Client: The target is an ArsR family transcriptional regulator from the TACK group, possibly just one domain of it, and the binder is a nanobody.

Target: MDLEDILSSSCRRKIIKYLAENGPTNIMQLILGIRGKYPQTNAELQILQKEDIILDQHTGRMRIIRLNKENPNTNLVLQALKLLNSGKNKNKLQK

Starting nanobody: QVQLQESGGGLVQAGGSLRLSCTVSGRIGILAILGWFRQAAGKGREFVAAMLWYGDAKYHTDSVKGRFTISKDSAKNTMYLQMNSLKPEDTAVYYCAHTGRLYSLTAIEKYSNWGQGTQVTVSS

Structure prediction before any mutation:
Amino acid sequence: MDLEDILSSSCRRKIIKYLAENGPTNIMQLILGIRGKYPQTNAELQILQKEDIILDQHTGRMRIIRLNKENPNTNLVLQALKLLNSGKNKNKLQK
Amino acid sequence: QVQLQESGGGLVQAGGSLRLSCTVSGRIGILAILGWFRQAAGKGREFVAAMLWYGDAKYHTDSVKGRFTISKDSAKNTMYLQMNSLKPEDTAVYYCAHTGRLYSLTAIEKYSNWGQGTQVTVSS
């Protein structure tokens, strides 16, 4: 998956933004924070993990999600998300 | 279409410094990535450093980390590679490259526009 495709999903963008703002987060807190649903959120987390953007840690009954900050692609995706959310860039993307 | 022009190569003694420039013209793209690659004689082209043009995301390969710094001057549409503490093993043709889409910074096959290259020779 191209990194641009990672940002095509509203749910993936919300997950990435939430984790950037809040740090390591348990799965239920993440779902509540993005006002999501478990099946969709879980599916998007699997995609982000396959692309090495997040780490999905299962420890007993705890499931902790965090950004993979060791991957330079993670920072690239974060910066690209900021650019896409900027008002000065929206018209260029529609064309 | 993006056009790239490198400058700043030359002969320098080990321990010296050079700054490479890459002037970019045309439609750069909002998610554009610009990078530096190098090719030593008889070897494949390898990644050196890259950055998101309109952001702060940068990455340098381990062998140049701490010695080389990628930067830009948006007003001049120019990317730079400041090369300090140069070593004979840094001798290569250096290329600047561009992709208008968001790919991994190091994915050489995804860069669609290339400069002609500039020779850097480091003598001991």

Where is the site?

Consultant: It spans the target's acidic N-terminus, the helical stretch from P72 to L84, and nearby residues. Numbering is sequential along each chain, with no antibody scheme. All structures and outcomes here come from a predictive model, so real binding may differ.

Client: The first step changes the nanobody with Y54->V in CDR2 and R101->K in CDR3. What happens?

Consultant: Computed binding goes down sharply. In the starting design, Y54 rests against target L83 and R101 forms a salt bridge with target E4. The variant has no reliable predicted placement, so its contacts cannot explain the loss. The starting design remains the current lead.

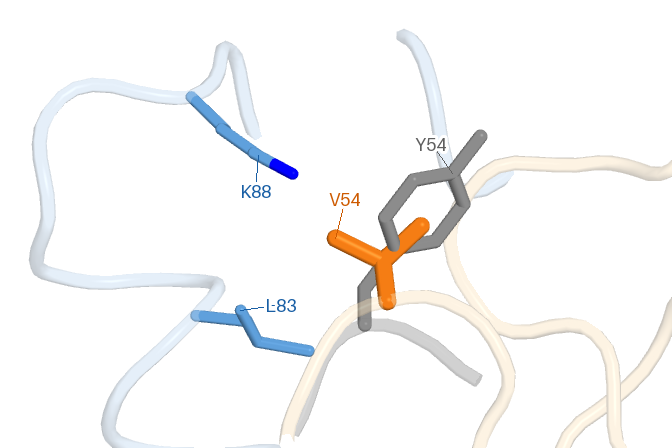
Y54->V near target L83 and K88, with the old side chain gray, the new one orange and target residues blue. Only one of the repeated predictions is pictured each time, with dashes for its possible hydrogen bonds; the text counts only contacts that most of the models share.

Client: What about Y103->S and L105->W, both in CDR3?

Consultant: The pair is predicted to be strongly beneficial and becomes the current lead. Binder L105 lay against target L76 alone, whereas tryptophan also covers P72 and N73, hydrogen-bonds to the P72 backbone, and bonds to N73 through its own backbone. A broad ring with an NH donor plausibly suits this partly polar patch. S103 gives up tyrosine's packing on target D2, and binder R101 switches from E4 to D2 and D5. The credit cannot be divided between the changes.

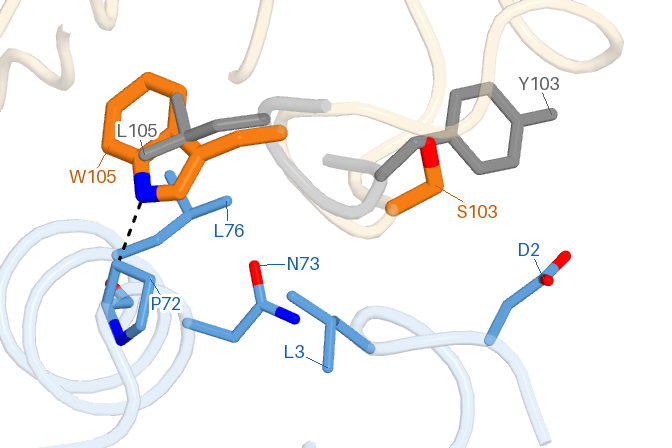
L105->W and Y103->S beside target D2, L3, P72, N73 and L76.

Client: And L34->M in CDR1 with W105->L?

Consultant: Computed binding falls steeply, so neither is kept. Position 34 has no lasting target contact with either side chain. Leucine at 105 retains target L76 but loses the packing and hydrogen bonds at P72 and N73, which is the likelier cause.

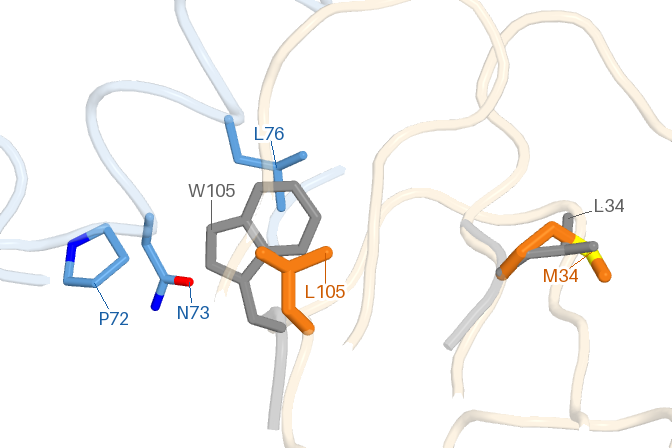
W105->L and L34->M, with target P72, N73 and L76.

Client: How do L102->P and S103->G fare in CDR3?

Consultant: They are predicted to be highly deleterious, and the current lead stands. Binder L102 nestles among target L3, E4, L76 and A80 and pairs backbone to backbone with E4, while S103 only grazes the target. Proline lacks a backbone NH and glycine adds flexibility, so the loop may lose its shape. That is conjecture, since the variant cannot be placed with confidence.

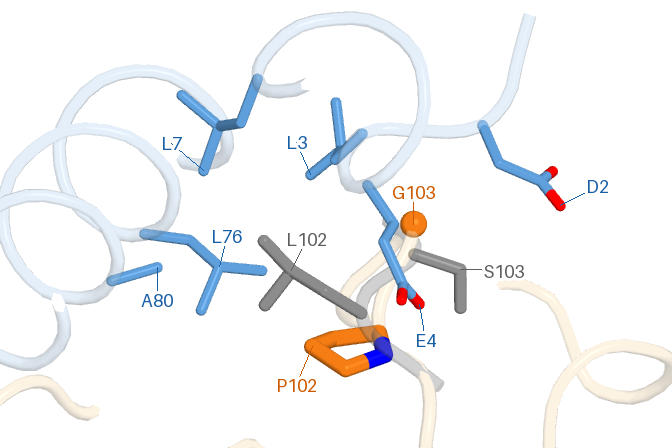
L102->P and S103->G laid onto the earlier design's pose, near target D2, L3, E4, L7, L76 and A80.

Client: What comes of Y54->A with S104->R in CDR3?

Consultant: Computed binding goes up, and both changes enter the current lead. Serine at 104 only brushed the target. Arginine lies along target L3 and N73, hydrogen-bonds to the M1 backbone and forms a salt bridge with E51. Its length and positive charge probably account for the gain, as alanine at 54 simply keeps the contact with L83, though neither change is tested alone.

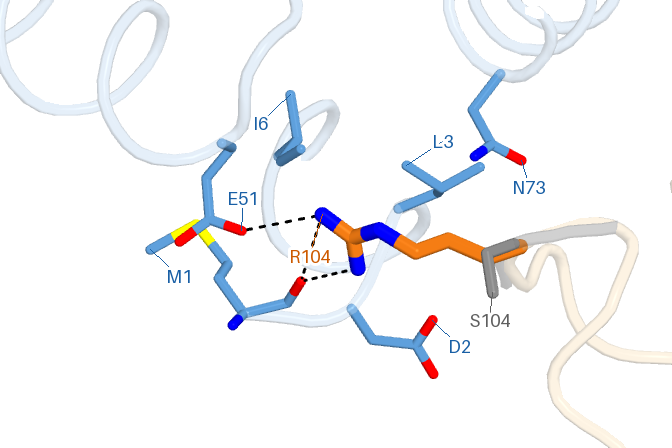
S104->R among target M1, D2, L3, I6, E51 and N73.

Client: Suppose CDR2 takes A57->Y and Y59->G?

Consultant: The predicted effect is severely deleterious, so both are dropped. Y57 extends alanine's contact with target Q79 to N75 and L76, but G59 abandons P72. Binder I33 and L52 also come off L76, and W105 loses its bond to the P72 backbone. The added bulk or the missing ring may unsettle the neighbouring contacts.

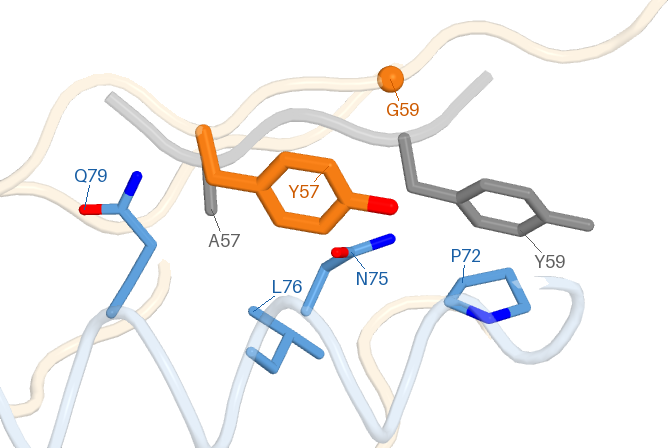
A57->Y and Y59->G facing target P72, N75, L76 and Q79.

Client: And A54->G with L102->F?

Consultant: Computed binding goes down, leaving the current lead in place. Glycine hardly reaches target L83, which alanine packed against. F102 keeps L3, L76 and A80 and adds L7, but loses both the packing and the backbone hydrogen bond with E4. The ring may be too bulky to let the backbones meet, although either change could contribute.

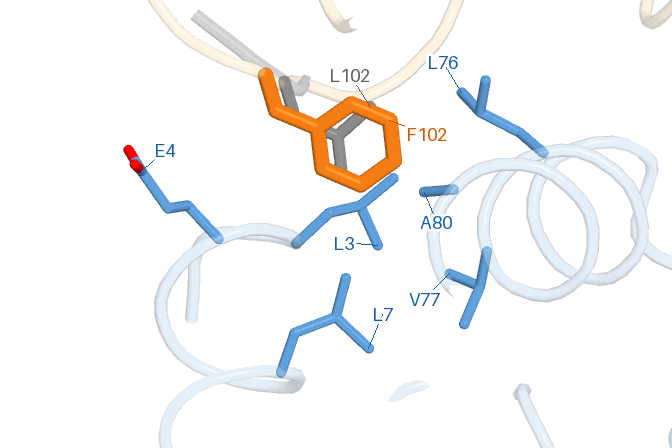
L102->F among target L3, E4, L7, L76, V77 and A80.

Client: What do L102->N and R104->W do?

Consultant: Together they send computed binding far down and are discarded. N102 makes backbone hydrogen bonds with target L3 and E4, but no longer packs against L76 and A80. W104 keeps the bond to M1 and touches a wider surface, including I6 and V77, yet forfeits the E51 salt bridge. Broader contact apparently cannot make up for losing a hydrophobic anchor and a charge pair.

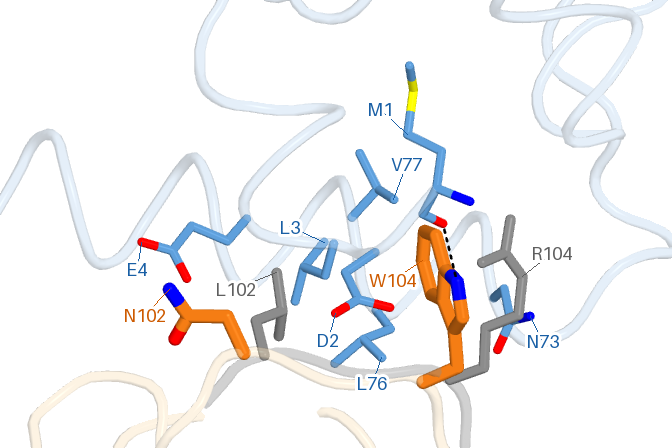
R104->W and L102->N with target M1, D2, L3, E4, N73, L76 and V77.

Client: How about D56->S in CDR2 with W105->T?

Consultant: This step is predicted to be very deleterious, and the current lead holds. S56 hydrogen-bonds to target Q79, which aspartate scarcely touched. However, the small threonine merely skims N73 and L76, and binder L52 and L102 also lose L76. This suggests that the tryptophan helps seat the surrounding interface.

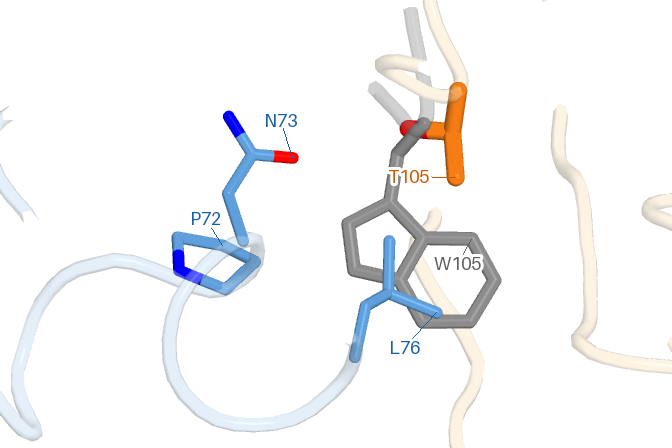
W105->T opposite target P72, N73 and L76.

Client: What if S103->L accompanies W105->L?

Consultant: There is a large drop in computed binding, so neither carries forward. The changes replace a serine that makes only glancing contact and the tryptophan covering target P72, N73 and L76. No dependable bound structure emerges, so the effect of leucine at 103 is unclear.

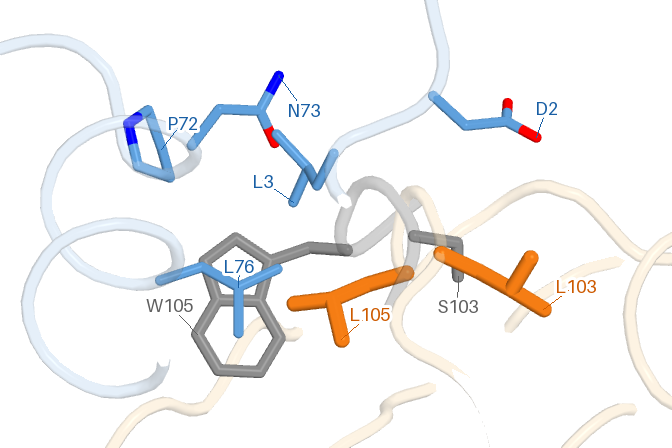
W105->L and S103->L, with target D2, L3, P72, N73 and L76.

Client: And A54->L with R101->H?

Consultant: These are predicted to be neutral, and the current lead stays. Leucine rests on target L83 as alanine does, and histidine replaces the salt bridge to E4 with a hydrogen bond. Both positions seem to allow some variety, unless opposing effects cancel.

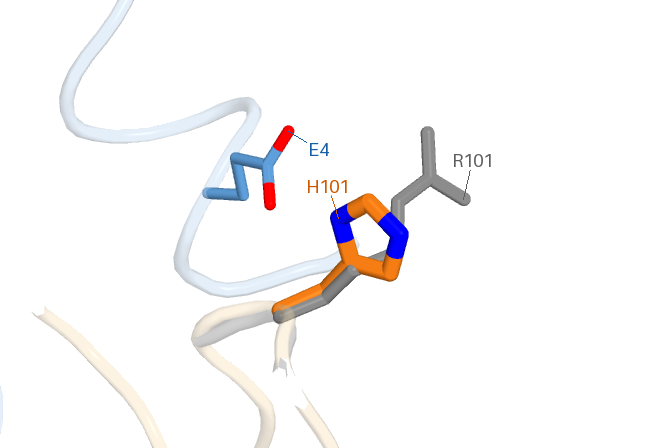
R101->H next to target E4.

Client: What follows from R104->S and W105->F?

Consultant: Computed binding goes down a long way, and the pair is set aside. S104 hydrogen-bonds to target N73 but no longer reaches M1 or E51. F105 still covers P72 and L76, but it has no ring NH for the P72 backbone and loses N73. Both losses probably matter.

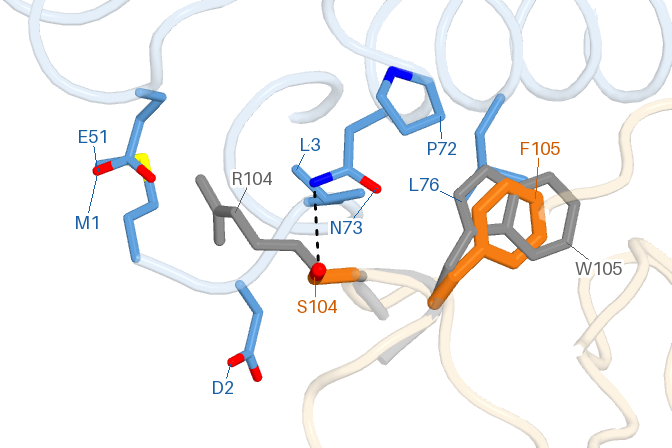
R104->S and W105->F near target M1, D2, L3, E51, P72, N73 and L76.

Client: What about K58->T in CDR2 and T99->A in CDR3?

Consultant: They are predicted to be beneficial, and the current lead takes on both. Neither position holds a steady contact with the target before or after. Elsewhere, binder L31 gains packing on target E4, and A57 on L76. The loops may settle differently, but the contacts offer no direct explanation.

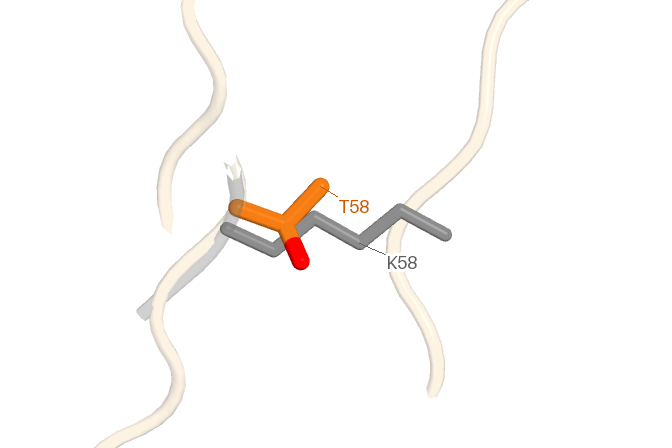
K58->T, with no target residue close enough to be drawn.

Client: How does R104->S do with W105->Y?

Consultant: Computed binding drops heavily, so neither is adopted. Serine again trades arginine's links to target M1 and E51 for a hydrogen bond to N73. Tyrosine packs against P72 and L76, but its hydroxyl does not reproduce tryptophan's bond to the P72 backbone, perhaps because it points elsewhere.

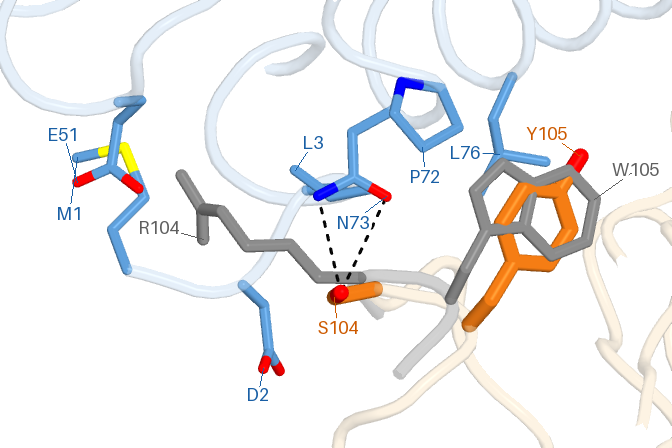
W105->Y and R104->S beside target M1, D2, L3, E51, P72, N73 and L76.

Client: And S103->Y with W105->F?

Consultant: The prediction is strongly deleterious, and the current lead is unchanged. Y103 regains its packing on target D2, while F105 keeps P72 and L76 without tryptophan's hydrogen bonds. Binder R104 also loses its bond to M1, so the changes may disturb the loop's fit against the target's N-terminus.

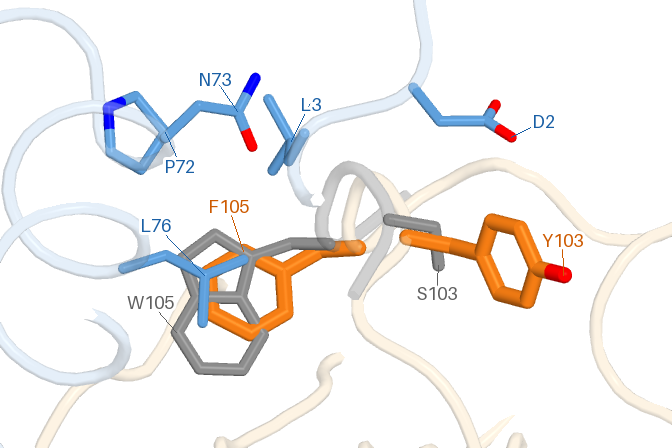
W105->F and S103->Y with target D2, L3, P72, N73 and L76.

Client: What do R104->S and W105->F do now that T58 and A99 are present?

Consultant: Computed binding again goes down sharply, and they are not kept. S104 only grazes target L3 and N73, without arginine's reach to M1 and E51, and F105 holds L76 alone. New backbone hydrogen bonds from binder D56 and A57 to target Q79 apparently do not compensate.

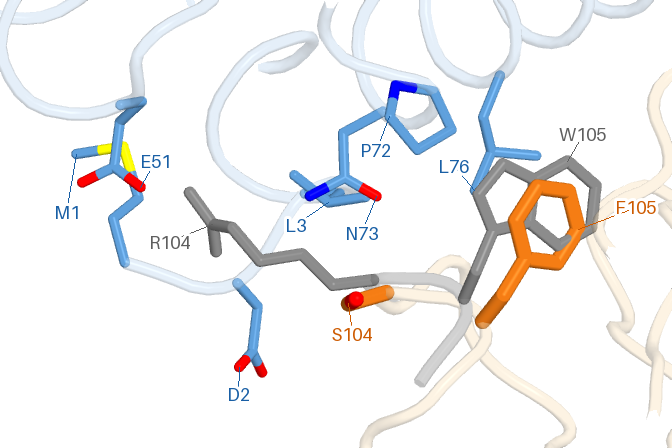
W105->F and R104->S facing target M1, D2, L3, E51, P72, N73 and L76.

Client: Which design is best overall?

Consultant: It is the current lead, carrying Y54->A, K58->T, T99->A, Y103->S, S104->R and L105->W. Its computed binding is far above the starting design's, and its interface is confidently predicted.

Final nanobody: QVQLQESGGGLVQAGGSLRLSCTVSGRIGILAILGWFRQAAGKGREFVAAMLWAGDATYHTDSVKGRFTISKDSAKNTMYLQMNSLKPEDTAVYYCAHAGRLSRWTAIEKYSNWGQGTQVTVSS

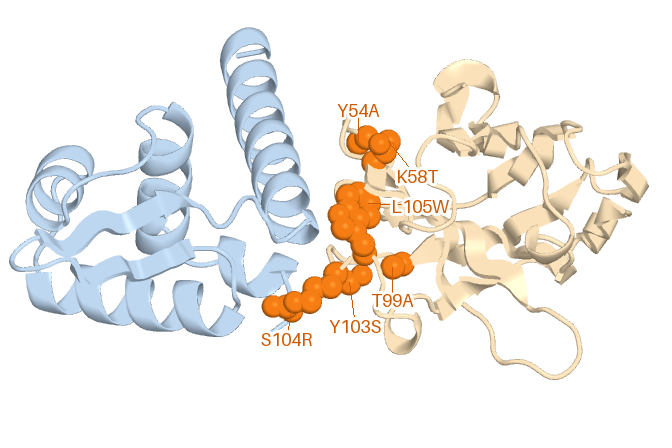
The final complex, with the target pale blue, the binder pale orange and side chains that differ from the start as orange spheres.

Client: So what does this target want from a binder?

Consultant: The predictions favor a CDR3 that combines hydrophobic packing with well-placed polar groups, though the changes come in pairs, so individual roles are inferred. Binder W105 covers target P72, N73 and L76 and donates a hydrogen bond. L102 fits between L3, L76 and A80 while bonding to the E4 backbone. R104 reaches E51 and M1, with a small serine beside it at 103. R101 and K110 meet the acidic N-terminus, although histidine at 101 appears tolerable.

Along the target's helix, the favored design places nonpolar L31, I33, L52, A54 and A57 against the face running from L76 to L84, with Y59 on P72. Leucine also seems acceptable at 54.

The predictions argue against combinations that replace W105, even with another aromatic, remove the charge at 104, put proline, asparagine or phenylalanine at 102, or strip the side chain from 54 or 59. Extra hydrogen bonds to target Q79 do not rescue computed binding once W105 is gone.